Q: The target is the pyruvate dehydrogenase E2 component (dihydrolipoamide acetyltransferase) from Alteromonadaceae bacterium 2753L.S.0a.02.

Target sequence: MSMALCVLNQHMFSLIFKALNKAFVTDEKDAMEEESPEVIITEQSVIRVPNIGSQSAEIIEIHAKKGDIIKTDQVLIVLESEKCVLEIPSPYLCKIEEVLVHIGNIVSENDALIQVSPHS

Starting nanobody, numbered sequentially along the chain: EVQLVESGGGLVQPGGSLRLSCAASGSTSSYLILAWYRQAPGKGRELVAGITRNGLTEYADSVKGRFTISRDNAKNTLYLQMNSLRPEDTAVYYCAFIKAVGGLTRLRFYWGQGTLVTVSS

Co-folded model of the target and the binder:
Amino acid sequence: MSMALCVLNQHMFSLIFKALNKAFVTDEKDAMEEESPEVIITEQSVIRVPNIGSQSAEIIEIHAKKGDIIKTDQVLIVLESEKCVLEIPSPYLCKIEEVLVHIGNIVSENDALIQVSPHS
Amino acid sequence: EVQLVESGGGLVQPGGSLRLSCAASGSTSSYLILAWYRQAPGKGRELVAGITRNGLTEYADSVKGRFTISRDNAKNTLYLQMNSLRPEDTAVYYCAFIKAVGGLTRLRFYWGQGTLVTVSS
Repeated sequence: MSMALCVLNQHMFSLIFKALNKAFVTDEKDAMEEESPEVIITEQSVIRVPNIGSQSAEIIEIHAKKGDIIKTDQVLIVLESEKCVLEIPSPYLCKIEEVLVHIGNIVSENDALIQVSPHS
Repeated sequence: EVQLVESGGGLVQPGGSLRLSCAASGSTSSYLILAWYRQAPGKGRELVAGITRNGLTEYADSVKGRFTISRDNAKNTLYLQMNSLRPEDTAVYYCAFIKAVGGLTRLRFYWGQGTLVTVSS
């Protein structure tokens, strides 16, 4: 999922372009009523670097800190490779237990990024 | 938080040209889409053109063939070249930098203050 946002094809962009013309007003107010199903975990897990299409990438932004409650698809980390910037979203509703990386770290597919636990 | 400043607006005769610029206070490379919107008096804000990180472009039908969106990543600047201007292009033009939050289900917009374009004889 997150890798698709790095490189849009023309078909995806045409769809997004039409959507952008319609409703853009309420983006700053946190909408409390999300209707998307949340993916819930029952035990601790580790969020890892997905397939990034290159040998390595650099961590350029970290948007998670210990104690944060993170929703499914919320962006946690931004990576930069030679050809694109890659956003790594959370696969679950979870609590951040520990951020295992720092800005400037070089990472590859399957490297551990963030330790998470069930949201209670 | 990025700050966006538009420039290049003004009064121009029909058939004329203008080039709008949007200078960003920081890197533009993390944004999904950079875009130009416009708002004519008494109307809603409408999307004019957009460009992606990898250079794909789209245009509203009303401007296709006349307007060209481009970017200069080294200068952190977004451009809109407007040719063959018509009175109906009169509007305040805004740049917008758009970031996806939570995948494609939610977008965050960062707006400039706008620059006025008046097309009149």

A: All structures and changes in binding discussed here are computed, and none is confirmed by measurement.

Q: The first candidate changes the binder's leucine 104 to phenylalanine and leucine 107 to tryptophan, both in CDR3. The starting design has no reliable pose to show what they touch. What happens?

A: The pair is predicted to be neutral, so the starting design remains the parent. Phe104 lies against target Leu5, Cys6, Cys84 and Leu86, and Trp107 against target Ile16 and Leu20, but these contacts bring no clear advantage.

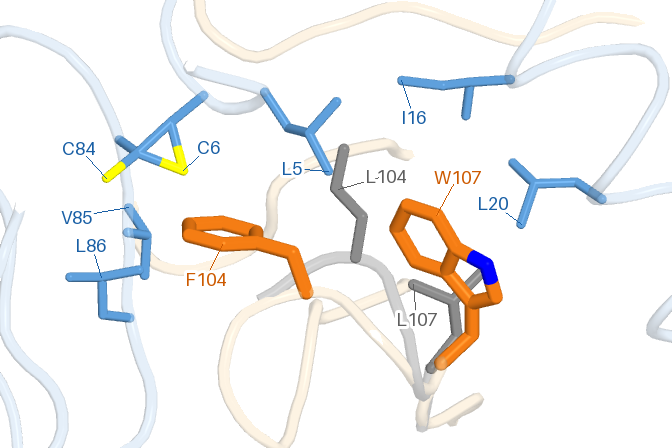
Leucine 104 to phenylalanine and leucine 107 to tryptophan, overlaid in the candidate's pose, with old side chains gray, new ones orange, and target residues including Leu5 and Leu20 blue. The close-ups each come from a single predicted structure, whose polar contacts are dashed; a bond that most other predictions lack is treated as absent in the text.

Q: What about lysine 99 to arginine, in CDR3 of that same unplaced parent?

A: The modelled interaction gets much stronger, and this becomes the parent. Arg99 forms salt bridges with target Glu61 and Glu87 and rests against target Val78. Lysine is also positive, so the gain probably comes from arginine's broad guanidinium group spanning both carboxylates.

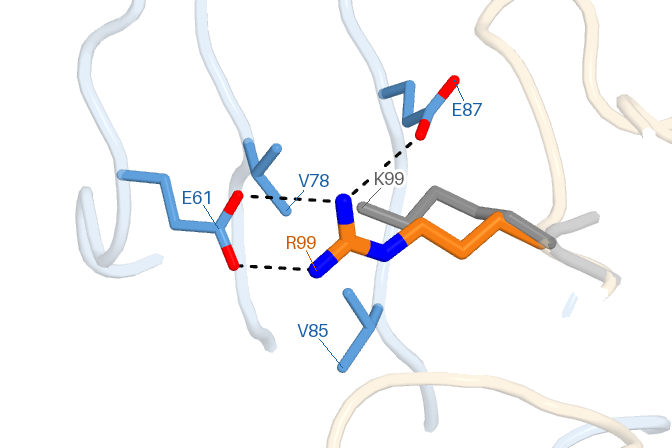
Lysine 99 to arginine, overlaid in the candidate's pose, with target Glu61, Val78 and Glu87.

Q: Binder Leu32 in CDR1 touches target Cys6 and Leu8, while Arg99 bridges those glutamates. How do leucine 32 to tryptophan and arginine 99 to proline fare?

A: They are predicted to be severely damaging and are dropped. No dependable pose remains. Proline cannot make the salt bridges and tryptophan may be too bulky, but their effects cannot be separated.

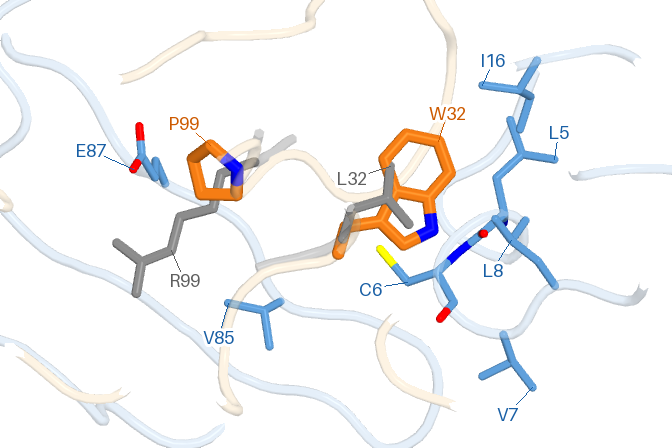
Leucine 32 to tryptophan and arginine 99 to proline, on the parent's pose, with target Cys6, Leu8 and Glu87.

Q: In CDR2, the backbone of Thr57 hydrogen-bonds to target Gln10. What does threonine 57 to isoleucine do?

A: It is computed to be highly unfavorable, so the parent stays. The binder can no longer be placed reliably. The contacts do not explain this, since isoleucine offers the same backbone.

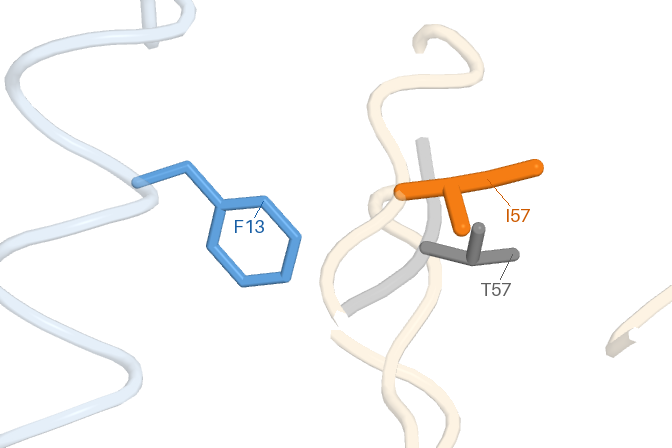
Threonine 57 to isoleucine, with target Phe13.

Q: Next come serine 30 to asparagine and glycine 102 to aspartate. Ser30 touches target Val85, and Gly102 shares a backbone hydrogen bond with target Glu87. What is the result?

A: The pair is predicted to destabilize the complex greatly and is set aside. The pose becomes uncertain. Aspartate might be repelled by target Glu87, though either substitution could be responsible.

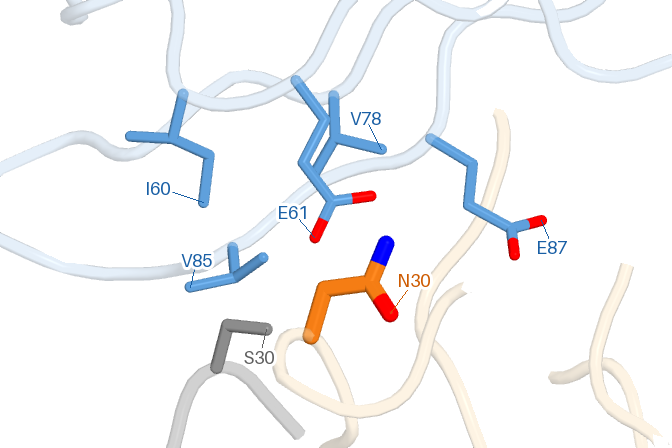
Serine 30 to asparagine, with target Glu61, Val85 and Glu87.

Q: Binder Ala100 also bonds backbone to backbone with target Glu87. What about alanine 100 to serine?

A: That is predicted to be tolerated, without displacing the parent. Ser100 keeps the bond, and its hydroxyl appears to add little.

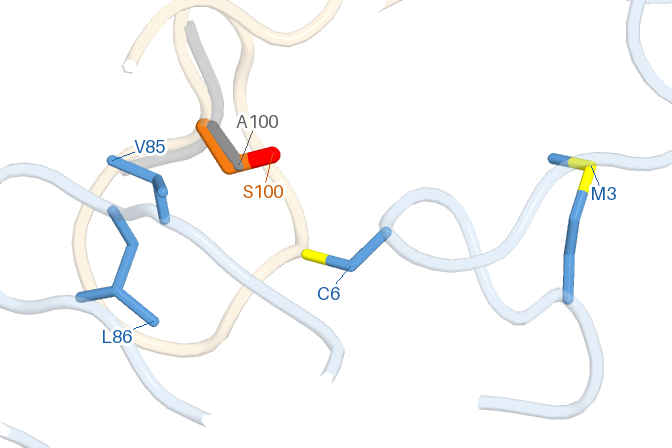
Alanine 100 to serine, with target Cys6, Val85 and Leu86.

Q: Glu58 in CDR2 hydrogen-bonds to target Gln10 and Ser14 and lies against Phe13 and Phe17 in that helical region. How does glutamate 58 to isoleucine do?

A: The modelled interaction gets far weaker, and glutamate stays. No convincing pose emerges, plausibly because isoleucine's side chain cannot supply those hydrogen bonds.

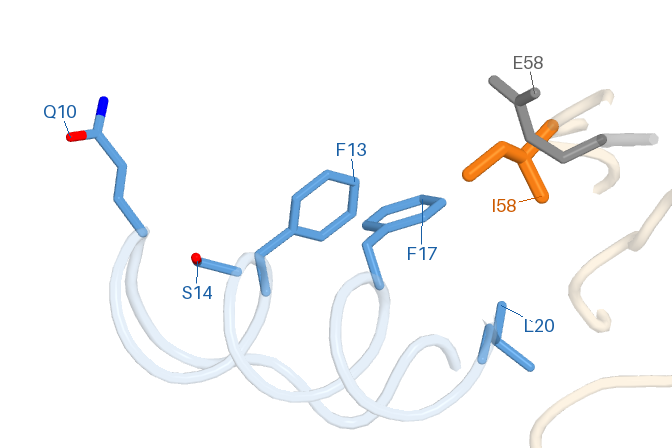
Glutamate 58 to isoleucine, with target Gln10, Phe13, Ser14 and Phe17.

Q: And serine 30 to arginine with leucine 107 to isoleucine? Ser30 meets target Val85, while Leu107 only grazes target Leu20.

A: This candidate is predicted to be strongly deleterious and is discarded. Arg30 finds no lasting partner, and Ile107 still just brushes target Leu20. Binder Leu32 gains target Leu5, but Arg99 loses target Val78. A large residue at position 30 may disturb this patch, though that change is not isolated.

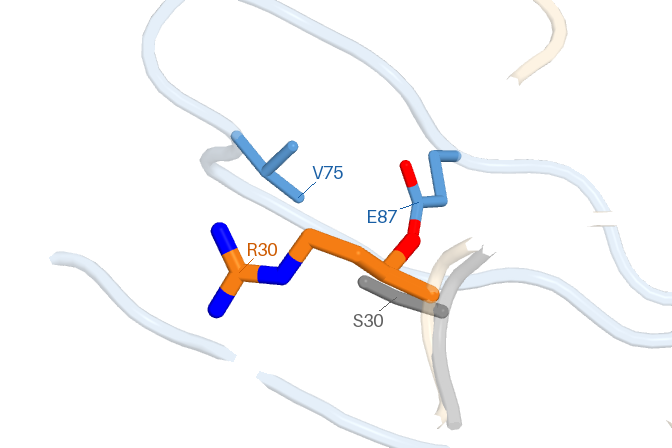
Serine 30 to arginine, overlaid in the candidate's pose, with target Val75 and Glu87.

Q: Binder Gly102 offers just its backbone bond to target Glu87. What follows from glycine 102 to tyrosine?

A: It is predicted to be beneficial and gives the new parent. Tyr102 keeps the bond and adds packing against target Pro50, Leu86 and Ile88, so its ring likely covers nonpolar surface that glycine leaves bare. Elsewhere, binder Leu32 gains target Leu5, and binder Leu56 loses target Phe13.

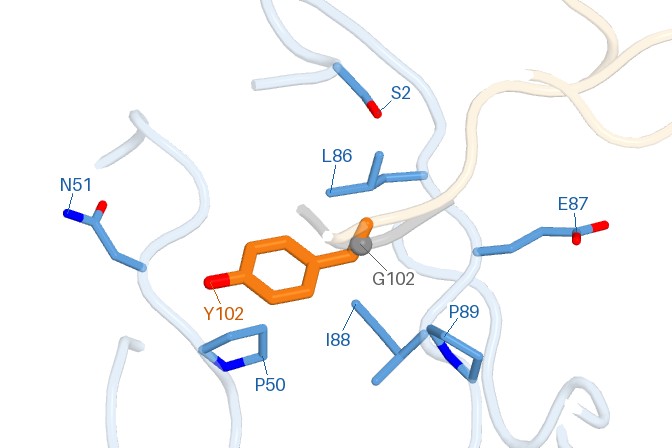
Glycine 102 to tyrosine, with target Pro50, Leu86, Glu87 and Ile88.

Q: What about isoleucine 98 to glutamine plus leucine 104 to lysine? Ile98 hardly reaches target Leu20, and Leu104 has no consistent contact.

A: Together they are computed to be favorable, and both enter the parent. Gln98 remains peripheral, while Lys104 forms a salt bridge with target Asp73 as binder Arg106 and Arg108 lose theirs to it. Binder Leu56 picks up target Leu8 and Phe13. Lysine may suit this acidic spot, but the credit belongs to the pair.

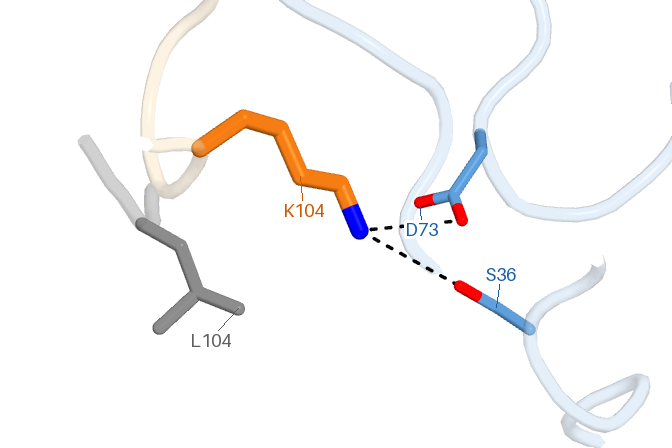
Leucine 104 to lysine, with target Ser36 and Asp73.

Q: Gly50 in CDR2 lightly touches target Phe13 and Phe17. What does glycine 50 to aspartate do?

A: It is predicted to be very damaging, so glycine is kept. The binder has no trustworthy placement, probably because a charged group is crowded against aromatic rings.

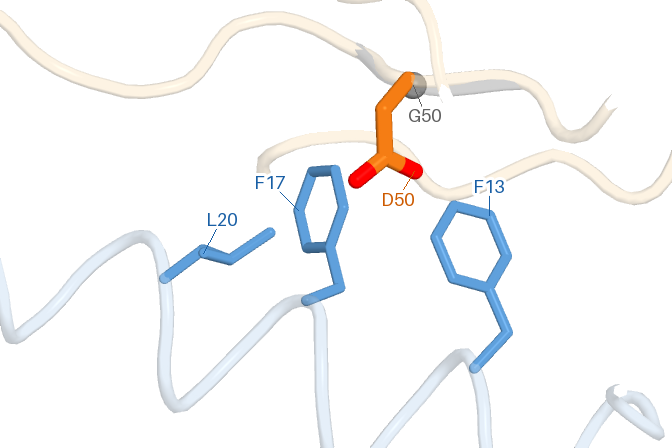
Glycine 50 to aspartate, on the parent's pose, with target Phe13, Phe17 and Leu20.

Q: In CDR1, Leu32 now contacts target Leu5, Cys6 and Leu8, and Ile33 contacts target Phe13. How about leucine 32 to aspartate with isoleucine 33 to valine?

A: The modelled interaction gets weaker, and the parent stands. Val33 still meets target Phe13, but Asp32 only skims target Leu5 and Val85. Lost hydrophobic packing at position 32 is the likelier cause, despite new contacts from binder Arg99 to target Val85 and binder Leu107 to target Leu5.

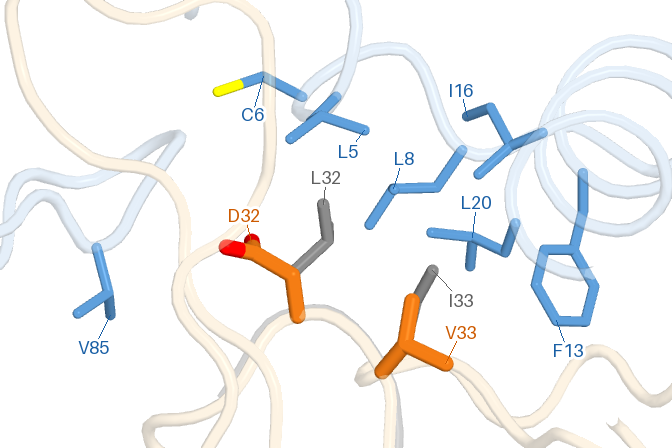
Leucine 32 to aspartate and isoleucine 33 to valine, with target Leu5, Cys6, Leu8 and Phe13.

Q: Take glutamate 58 to valine with tyrosine 102 to leucine. Glu58 bonds to target Gln10 and Ser14, and Tyr102 now covers target Met1, Pro50 and Leu86. What happens?

A: The combination is computed to be unfavorable and is not kept. Val58 touches target Phe13 and Phe17 but makes neither hydrogen bond. Leu102 keeps its backbone bond but packs only against target Pro50. Binder Ser30, Leu47 and Thr52 also lose contacts, while binder Thr105 gains target Met1. Both substitutions may contribute.

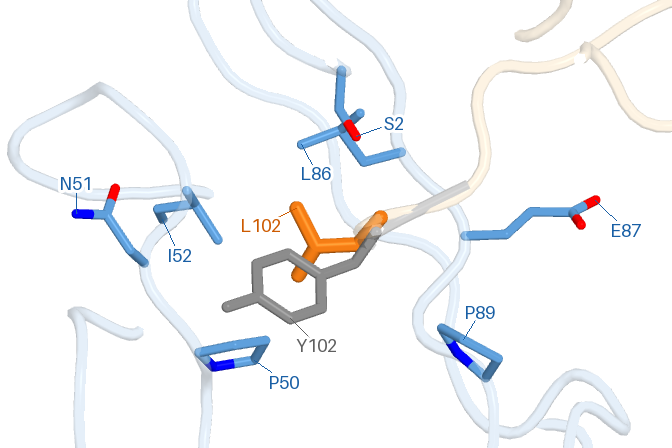
Tyrosine 102 to leucine, with target Pro50, Leu86 and Glu87.

Q: Binder Thr57 still bonds through its backbone to target Gln10. What does threonine 57 to isoleucine do in this parent?

A: Here it is predicted to be neutral, and threonine stays. Ile57 preserves the bond, and binder Arg53 gains contact with target Val85. Perhaps this parent's improved interface absorbs a change that the earlier one cannot.

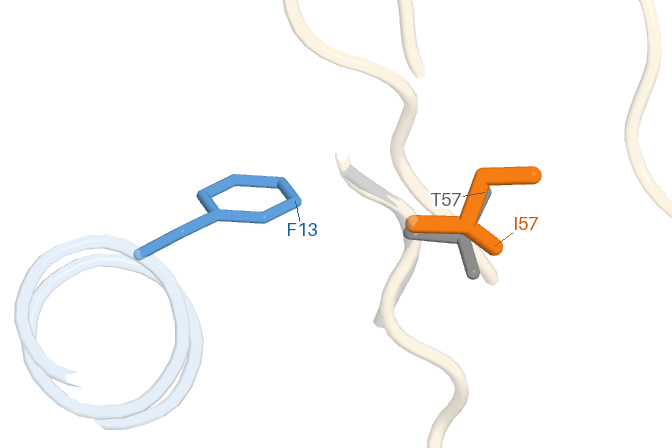
Threonine 57 to isoleucine, shown with target Phe13.

Q: Binder Val101 sits against target Glu87 and Pro89. What about valine 101 to isoleucine?

A: The modelled interaction is about as strong as before, leaving the parent in place. Ile101 retains only the contact with target Pro89, so the extra carbon seems to offer nothing useful.

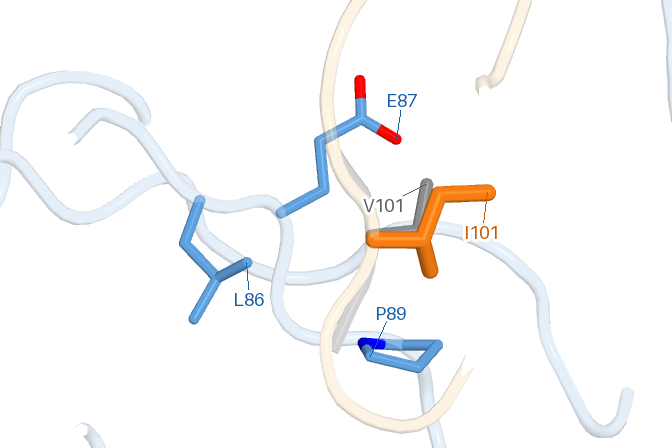
Valine 101 to isoleucine, with target Leu86, Glu87 and Pro89.

Q: Binder Arg106 makes a salt bridge with target Glu34. How does arginine 106 to asparagine fare?

A: It is predicted to be tolerated, though it is not carried forward. Asn106 has no persistent contact, suggesting that this bridge to a target loop contributes little.

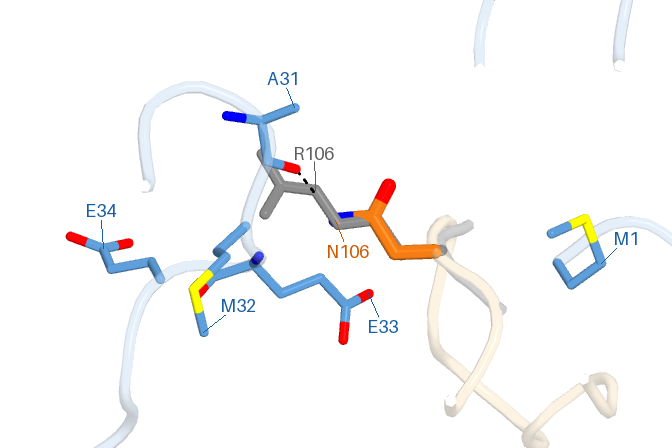
Arginine 106 to asparagine, with target Glu33 and Glu34.

Q: Binder Arg99 pairs with target Glu61 and Glu87 and touches target Val78. What comes of arginine 99 to tyrosine?

A: It is predicted to destabilize the complex markedly, so arginine remains. Tyr99 lies against target Val85 and Glu87 without either salt bridge. Binder Leu47, Arg53 and Arg108 also lose polar links to target Asn21, Glu80 and Asp73, respectively. Aromatic packing apparently cannot replace the charge pairing.

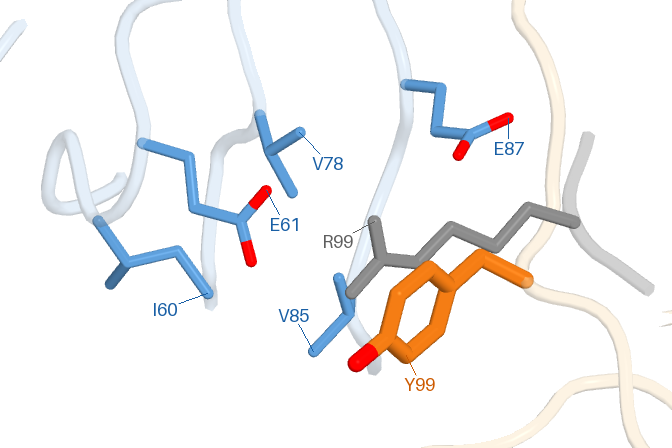
Arginine 99 to tyrosine, with target Glu61, Val78, Val85 and Glu87.

Q: And leucine 32 to arginine with tyrosine 102 to arginine? Leu32 rests on target Leu5, Cys6 and Leu8, and Tyr102 on target Met1, Pro50 and Leu86.

A: The pair is predicted to be highly deleterious and is rejected. No pose is well defined. Both substitutions bring charge to nonpolar patches, a plausible cost that cannot be assigned to either alone.

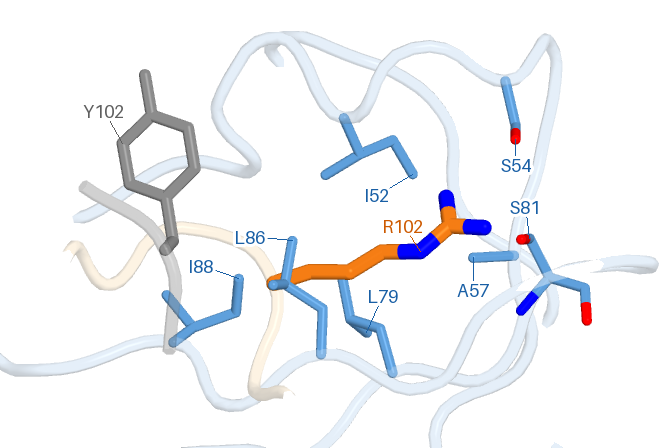
Tyrosine 102 to arginine, on the parent's pose, with target Ile52, Leu86 and Ile88.

Q: Which design comes out best overall?

A: The one carrying lysine 99 to arginine, glycine 102 to tyrosine, isoleucine 98 to glutamine and leucine 104 to lysine. Its interface is confidently modelled, and its predicted interaction is far stronger than the starting design's.

Its sequence: EVQLVESGGGLVQPGGSLRLSCAASGSTSSYLILAWYRQAPGKGRELVAGITRNGLTEYADSVKGRFTISRDNAKNTLYLQMNSLRPEDTAVYYCAFQRAVYGKTRLRFYWGQGTLVTVSS

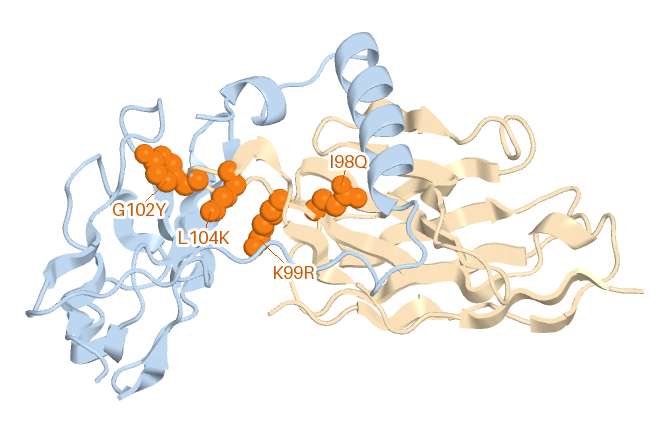
The whole final complex, with the target pale blue, the binder pale orange and side chains that differ from the start as orange spheres.

Q: What does this target want from a binder?

A: The predictions most clearly favor arginine at binder position 99, bridging target Glu61 and Glu87, and tyrosine at 102, covering target Pro50 and Leu86. The backbones of binder residues 100 and 102 hold the target strand at Glu87. Against the target's helical region, the predictions favor a hydrogen-bonding glutamate at binder position 58, and glycine over aspartate at 50.

Paired substitutions give less certain support for a hydrophobic leucine at binder position 32, a small serine at 30, and lysine at 104 near target Asp73, alongside glutamine at 98. The substitutions at binder positions 100, 101 and 106 make little predicted difference, and isoleucine at 57 depends on the parent. Overall, the predictions favor keeping the polar anchors at 58 and 99 and avoiding charge at 32, 50 and 102, where the binder faces nonpolar surface.